Client: The target is a response regulator from Roseburia.

Target sequence: MCILIYEEDRKRRTMLERTIMQYERKKEFAIKVKSFDDAQEAFLHAQQNHIEAAFISMEDRYGHGFFLAKKLKKKNPHLNLIPMSMEPRFEKELMNMHISGYLAGLCTKGKILEELENLRY

Starting minibinder: MSELEEAKREYMKEFSKLYEKLQEKNLTTKEEIKEFLKEIKKMIEKLKKKYPDQKLSKGFLFSNDFAFDGDDVDSEDLKIFLIAMLEAVAQ

In silico complex, binder last:
């Protein structure tokens, strides 16, 4: 199972990685996580590799996360897309992408684990 | 007024004008959308030349290129892009 993370904030990016690694230890299958602070590098990775889920921050200054999510979902309509935002951003357009979950507000380990349990394989 | 504040003010003005223009126009064809995209990029390049030392211009230009490097751009994408740019200027 391959999970992509796009998040510019190093602390939040690290928490996501660690939470996924902890979650993997409870599973019978391997989870590979690849994280990015750059939307173009994230997109390039997804063009060369199959990914099952993407945790994508909507908080970057220029909205790169939104357009990354749109590009990924267009390439793979079955992608488990989980937008992340402290404040509401692009909500109407995100809902039209058939998102799998949403990390609203302060990103906590418990909320991340809930979204991981909801992923569709 | 600092050069940064002057640049922000001009970007705010120009992005607002483009947003209003988008709301007035009913862009329905790919050719109309492509022409509007050219107008957006032309504005960003013009202000980049006027304020060459401001990092804002690089951010706007990169975002324009990343958002619209595909062939499936619609009028909603233009709207979202302009909203994102207005928010970025306000920060």
């Amino acid at each position: 199972m391959c999970i992509l993370i796009y998040e510019e904030d190093r602390k939040r990016r690290t928490m996501l990685e660690r939470t996924i690694m902890q979650y993997e230890r409870k599973k019978e299958f391997a989870i590979k996580v690849k994280s990015f602070d750059d939307a173009q590098e994230a997109f390039l990775h997804a063009q060369q590799n199959h990914i099952e889920a993407a945790f994508i921050s909507m908080e970057d200054r220029y909205g790169h996360g939104f357009f990354l999510a749109k590009k990924l979902k267009k390439k793979n309509p079955h992608l488990n897309l989980i937008p992340m935002s402290m404040e509401p951003r692009f909500e109407k357009e995100l809902m039209n992408m058939h998102i799998s979950g949403y990390l609203a507000g302060l990103c906590t380990k418990g909320k991340i684990l809930e979204e991981l349990e909801n992923l569709r394989y | 007024m600092s050069e940064l504040e002057e640049a922000k003010r001009e970007y705010m003005k120009e992005f607002s004008k483009l947003y209003e223009k988008l709301q007035e126009k009913n862009l329905t064809t790919k050719e109309e959308i492509k022409e509007f995209l050219k107008e957006i990029k032309k504005m960003i390049e013009k202000l980049k030349k006027k304020y060459p030392d401001q990092k804002l211009s690089k951010g706007f230009l990169f975002s324009n290129d990343f958002a619209f490097d595909g062939d499936d751009v619609d009028s909603e994408d233009l709207k979202i892009f302009l909203i994102a740019m207005l928010e970025a200027v306000a920060q």

Consultant: All structures here are computed, and so is every verdict on whether a mutation strengthens, weakens or maintains binding.

Client: What happens with Phe60 to Lys, in the binder's third helix?

Consultant: The predicted effect is strongly negative. Phe60 rests against the target's Tyr62, and with lysine there is no reliable model of the complex. A flexible, charged chain is probably a poor substitute for that aromatic ring.

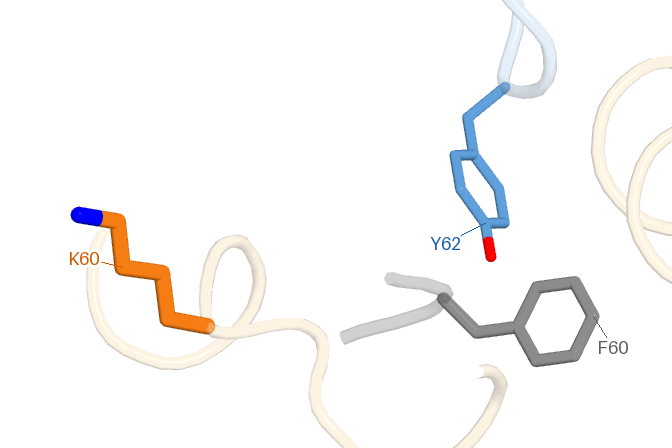
Phe60 to Lys, overlaid on the earlier pose near target Tyr62, with the old side chain gray, the new one orange and target residues blue. Throughout, dashed lines are the polar contacts of just the one model drawn; a bond that most other predictions lack is treated as absent in the text.

Client: What about Ala67 to Ser, Asp77 to Lys, Ile80 to Ala and Ala88 to Leu together?

Consultant: They are expected to hurt badly, and no dependable binding pose emerges. In the starting design, Ala67 and Ile80 both touch the target's Phe67, Asp77 forms a salt bridge with its Lys70, and Ala88 sits against its Arg61 and Tyr62. Lost hydrophobic contact, charge repulsion and crowding could all contribute.

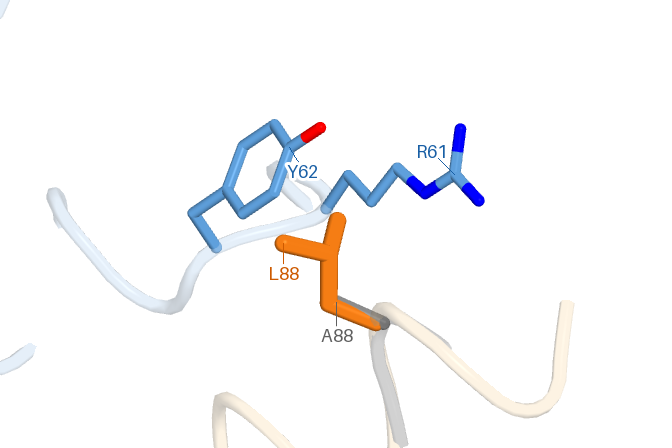
Ala88 to Leu, overlaid on the earlier pose beside target Arg61 and Tyr62.

Client: And Gly70 to Lys, Phe81 to Pro, Ala88 to Ile and Gln91 to Thr?

Consultant: The predicted effect is negative. Binder loop position 70 makes no lasting target contact either way. Pro81 still touches the target's Phe67, though proline may strain the fourth helix. Ile88 keeps its packing but loses the backbone hydrogen bond to target Arg61, and Thr91 lets go of that arginine too. New contacts nearby apparently do not compensate.

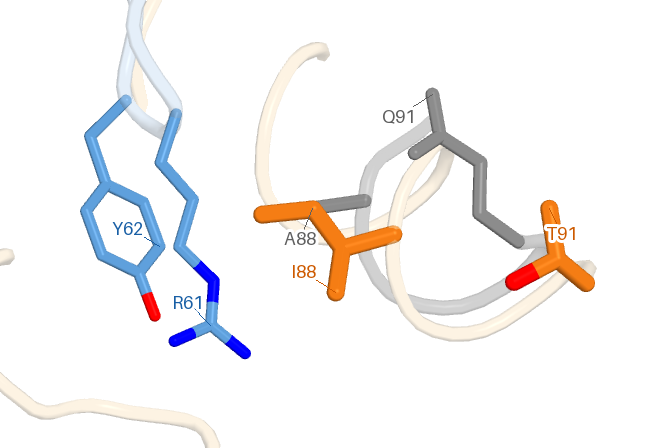
Ala88 to Ile and Gln91 to Thr near target Arg61 and Tyr62, with the old binder overlaid on the new pose.

Client: How does Leu56 to Met fare, in the third helix?

Consultant: It is expected to help, and it becomes the running best. Both side chains only graze the target's Arg61 and Tyr62, so direct contact does not explain the gain. The binder's Lys8 no longer lies close to Arg61, which may ease repulsion between positive charges.

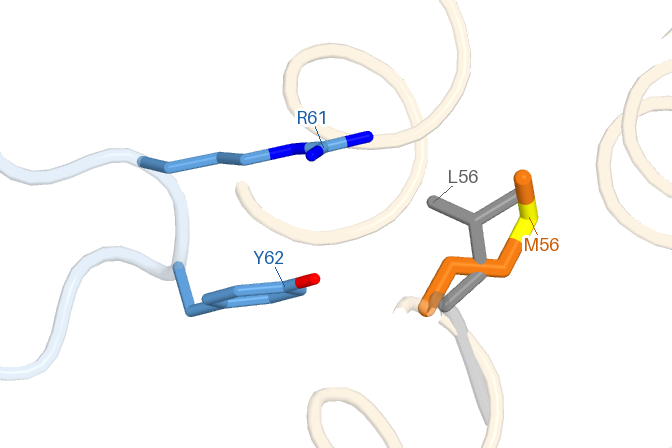
Leu56 to Met beside target Arg61 and Tyr62.

Client: With Met56 in place, what about Gly59 to Ile, Ser63 to His and Phe66 to Asn?

Consultant: The predicted effect is sharply negative, with no convincing pose. Gly59 lies at the edge of target Tyr62, and Ser63 hydrogen-bonds to target His64. The binder's Phe66 nestles among the target's Ala39, Gln40, His64, Phe67, Leu68 and Lys71. Losing that ring is a plausible cause, but this design cannot separate the mutations.

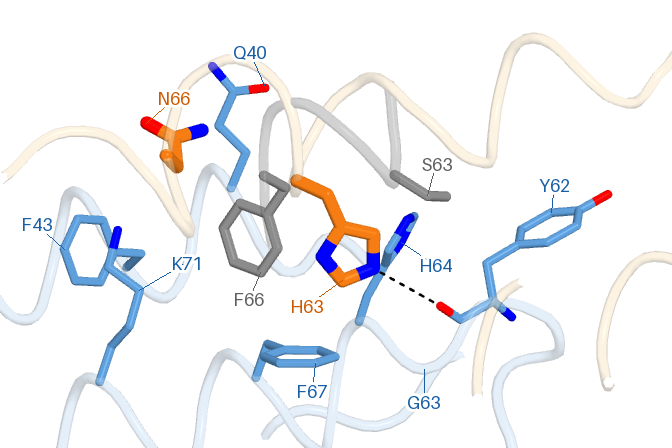
Phe66 to Asn and Ser63 to His near target Gln40, His64, Phe67 and Lys71.

Client: What does Gln91 to Ser do, at the binder's C-terminus?

Consultant: The predicted effect is neutral, so the running best keeps Gln91. Glutamine lies against the target's Arg61, whereas serine hydrogen-bonds to it. One interaction seems to stand in for the other.

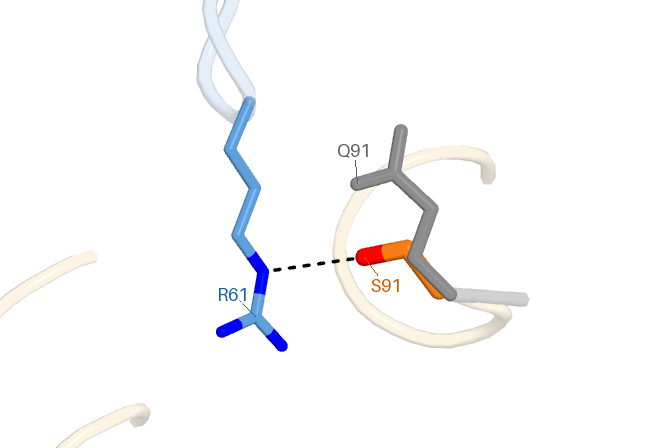
Gln91 to Ser beside target Arg61.

Client: And Phe60 to Lys, now with Met56 present?

Consultant: Again it is expected to hurt severely. The ring's contact with target Tyr62 is gone, and the complex cannot be modelled with confidence. The same result in both backgrounds suggests that Phe60 matters, whether for that contact or for the binder's own structure.

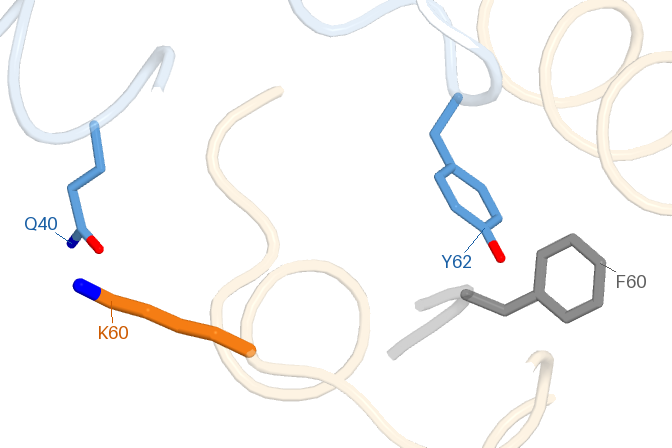
Phe60 to Lys, overlaid on the earlier pose near target Gln40 and Tyr62.

Client: How about Lys55 to Glu, Phe66 to Met and Asp72 to Gln?

Consultant: This design has a large negative predicted effect. Binder position 55 only brushes target Tyr62 either way. Met66 stays in the target's pocket and reaches Phe43, but loses Ala39, Gln40, His64 and the backbone hydrogen bond to Lys71. In the binder's loop, Gln72 trades a salt bridge with target Lys74 for a backbone hydrogen bond. Both pocket fit and charge pairing may suffer.

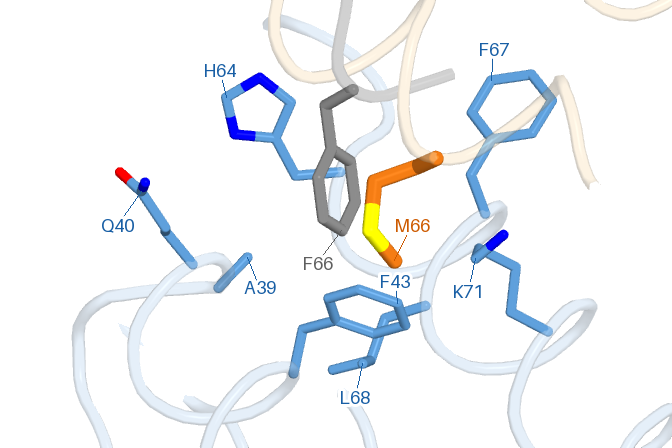
Phe66 to Met among target Ala39, Gln40, Phe43, His64, Phe67, Leu68 and Lys71.

Client: What about Phe66 to Asn alone?

Consultant: By itself it is expected to hurt greatly, leaving no trustworthy pose. A small polar amide probably cannot fill the space the ring occupies against the target's Ala39, Phe67 and Leu68. This singles out the binder's Phe66 as a likely anchor.

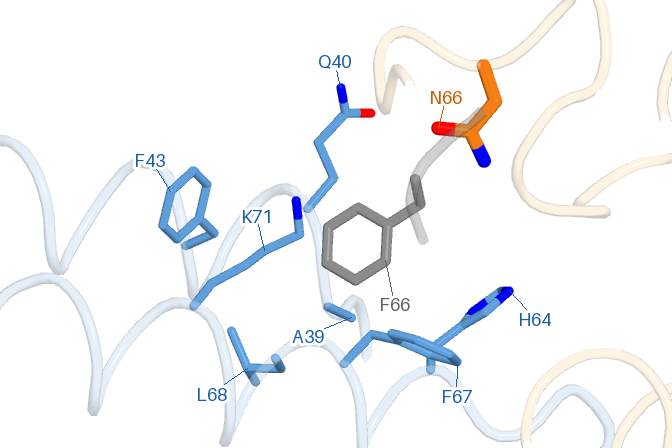
Phe66 to Asn, overlaid on the earlier pose among target Ala39, Gln40, Phe67 and Leu68.

Client: And Phe66 to Gln with Lys79 to Tyr and Glu87 to Asp?

Consultant: The predicted effect is heavily negative, and the binder finds no clear placement. Glutamine is longer than asparagine but still lacks the ring's flat, nonpolar face. In the fourth helix, Lys79 has no consistent target contact to lose, while shortening Glu87 could weaken its salt bridge to target Arg89.

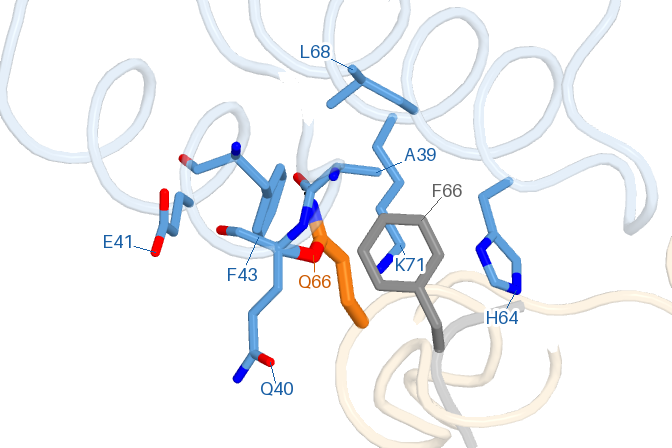
Phe66 to Gln near target Ala39, Gln40, Phe43, His64, Leu68 and Lys71.

Client: What comes of Phe66 to Asn, Asp72 to Tyr and Ala88 to Val?

Consultant: Together they are expected to hurt a great deal, again without a credible pose. Tyr72 removes the charge that pairs with target Lys74, and Val88 adds bulk beside target Arg61 and Tyr62. Asn66 is so damaging alone that little can be learned about either.

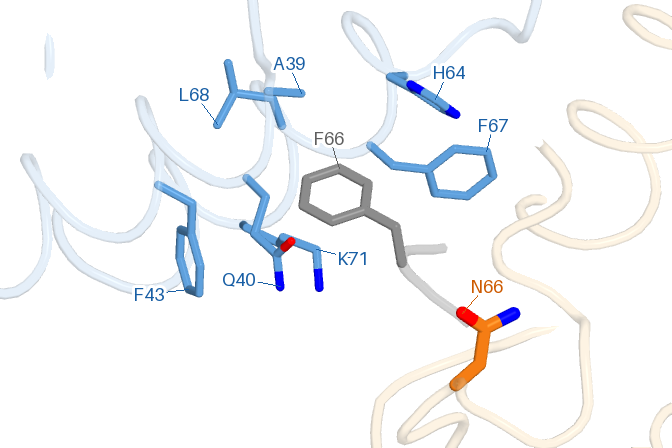
Phe66 to Asn, overlaid on the earlier pose near target His64, Phe67, Leu68 and Lys71.

Client: What about Gln91 to Ala?

Consultant: Its predicted effect is negative. Alanine hardly reaches the target's Arg61, offering neither glutamine's packing nor serine's hydrogen bond. The binder's last residue appears to contribute as long as it engages that arginine.

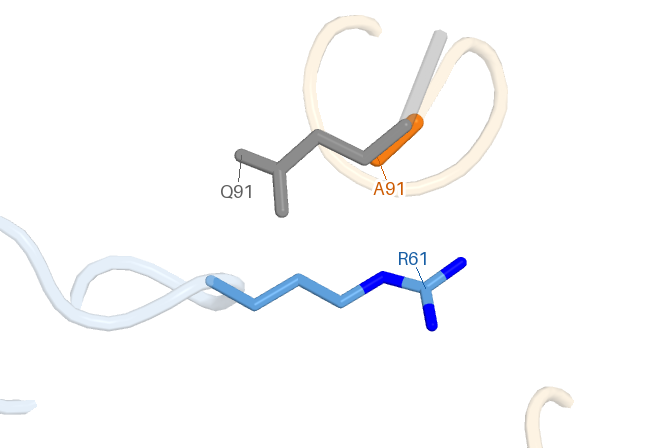
Gln91 to Ala beside target Arg61.

Client: In the fourth helix, how do Glu76 to Lys, Asp77 to Tyr, Ile80 to Lys and Phe81 to Tyr fare?

Consultant: They are expected to hurt substantially, and the pose becomes uncertain. Lys76 could in principle attract the target's Glu93. However, Tyr77 gives up the salt bridge to target Lys70, Lys80 puts a charge where isoleucine meets the target's Phe66, Phe67 and Phe90, and Tyr81 adds a hydroxyl near that aromatic patch. Any of these might outweigh the attraction.

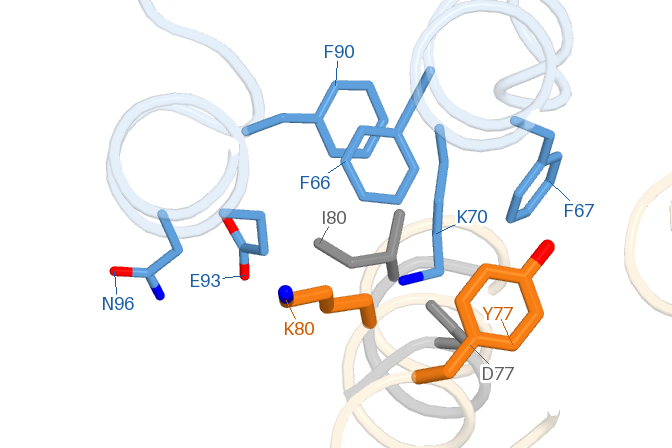
Ile80 to Lys and Asp77 to Tyr near target Phe66, Phe67, Lys70, Phe90 and Glu93.

Client: And Glu76 to Lys with Ile80 to Met and Ala88 to Gly?

Consultant: Here the predicted effect is strongly negative. Lys76 only skims the target's Glu93 and Asn96, forming no salt bridge. Met80 keeps target Phe90 and Glu93 but loses target Phe66 and Phe67. Gly88 retains the backbone hydrogen bond to target Arg61 without alanine's packing. The binder's Phe81 also leaves target Phe67, suggesting that the fourth helix sits less snugly.

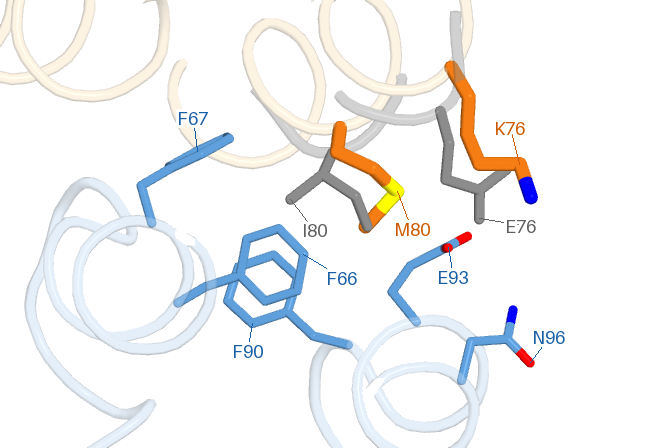
Ile80 to Met and Glu76 to Lys near target Phe66, Phe67, Phe90, Glu93 and Asn96.

Client: What about Lys55 to Met, Phe62 to Asn and Ala88 to Leu?

Consultant: Expect them to hurt considerably, with no reliable pose predicted. Lys55 has little target contact to give up. Asn62 removes a ring that lies against the target's Gln40 and His64, and Leu88 may crowd its Arg61 and Tyr62. The blame cannot be assigned to one mutation.

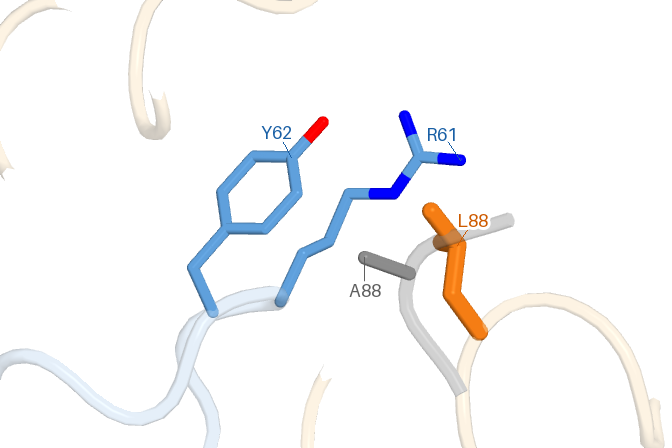
Ala88 to Leu beside target Arg61 and Tyr62.

Client: How do Ser63 to Ala, Ala84 to Thr and Met85 to Gln turn out?

Consultant: The predicted effect is positive, making this the running best. Ala63 gives up a hydrogen bond to target His64 and settles against target Tyr62. In the fourth helix, Thr84 also packs against Tyr62, which alanine only grazes, and Gln85 replaces methionine's packing with a hydrogen bond to that tyrosine's backbone. A closer fit around Tyr62 may outweigh losses elsewhere, including the salt bridge from binder Asp69 to target Lys71, though the credit belongs to the set.

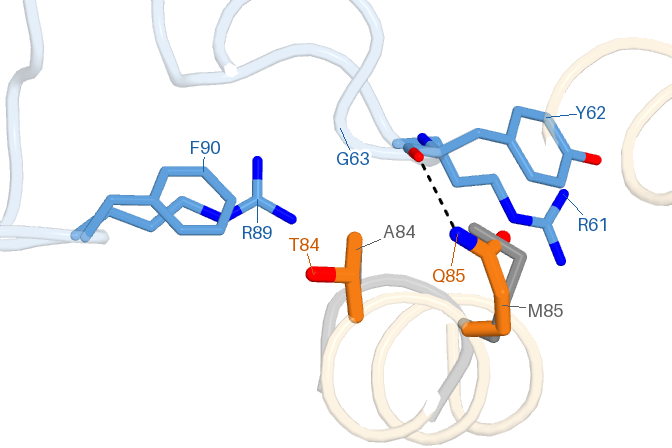
Ala84 to Thr and Met85 to Gln near target Arg61, Tyr62, Gly63, Arg89 and Phe90.

Client: Building on that, what about Phe62 to Leu, Asp69 to Gln and Ala88 to Lys?

Consultant: This combination is expected to hurt markedly. Leu62 loses the target's Gln40 and scarcely touches its His64, although Gln69 gains a hydrogen bond to Gln40. Lys88 still meets target Tyr62 but loses both the packing and the backbone hydrogen bond with Arg61. A long, positive side chain probably sits poorly beside that arginine.

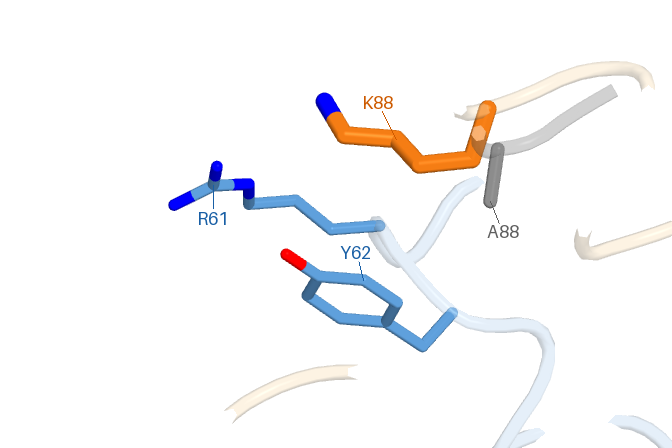
Ala88 to Lys beside target Arg61 and Tyr62.

Client: And Gly59 to Gln, Phe62 to Val, Glu76 to Ser and Ile80 to Val?

Consultant: They are expected to help, and this design becomes the running best. Gln59 now leans on target Tyr62, although Ala63 and Thr84 come away from it. Ser76 removes a negative charge beside target Glu93, and Val80 keeps all of isoleucine's partners. Val62 has only faint contact with target Gln40 and His64, so a ring there appears dispensable. The binder's Phe68 gains contact with target Phe67, and its Asp69 pairs with target Lys71 again. Less repulsion and the added contacts may explain the gain, but no mutation is isolated.

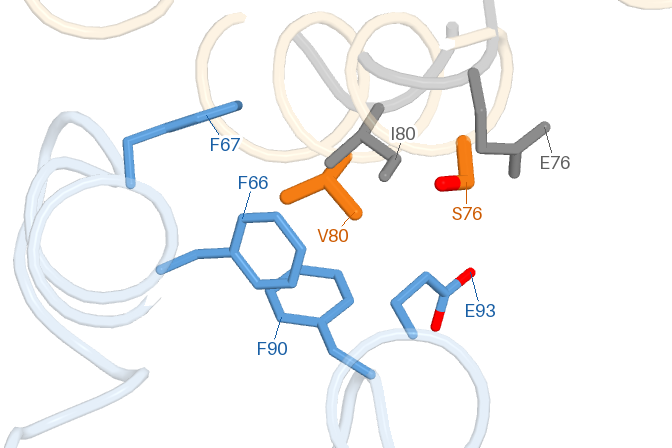
Ile80 to Val and Glu76 to Ser near target Phe66, Phe67, Phe90 and Glu93.

Client: Which design is best overall?

Consultant: That last one, which carries Met56, Gln59, Val62, Ala63, Ser76, Val80, Thr84 and Gln85. It is predicted to bind far better than the starting design, with a confidently modelled interface.

Final sequence: MSELEEAKREYMKEFSKLYEKLQEKNLTTKEEIKEFLKEIKKMIEKLKKKYPDQKMSKQFLVANDFAFDGDDVDSSDLKVFLITQLEAVAQ

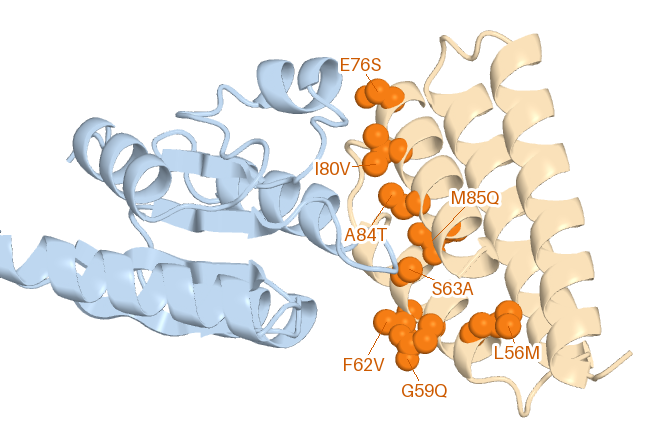
The whole final complex, with the target pale blue, the binder pale orange and side chains that differ from the start as orange spheres.

Client: So what does this target want from a binder?

Consultant: The predictions favor aromatic anchors: binder Phe66 in the pocket lined by target Ala39, Phe43, Phe67 and Leu68, and binder Phe60 against target Tyr62. Single mutations support both, along with methionine at binder position 56 and glutamine or serine at 91, facing target Arg61.

The remaining preferences come from combined mutations and contacts, so they are less certain. The target's Phe66, Phe67 and Phe90 suit a branched hydrophobic residue at binder position 80, with Ala67 and Phe81 alongside. Its Tyr62 accommodates Gln59 against the side chain and Gln85 at the backbone. Acidic binder residues at 69, 72, 77 and 87 complement the target's Lys70, Lys71, Lys74 and Arg89, while neutral Ser76 suits the neighborhood of its Glu93.

The predictions argue against lysine at binder position 60, small polar residues at 66, charge at 80 and alanine at 91. Ala88 is best left alone, since every design that replaces it fares worse, though always alongside other mutations.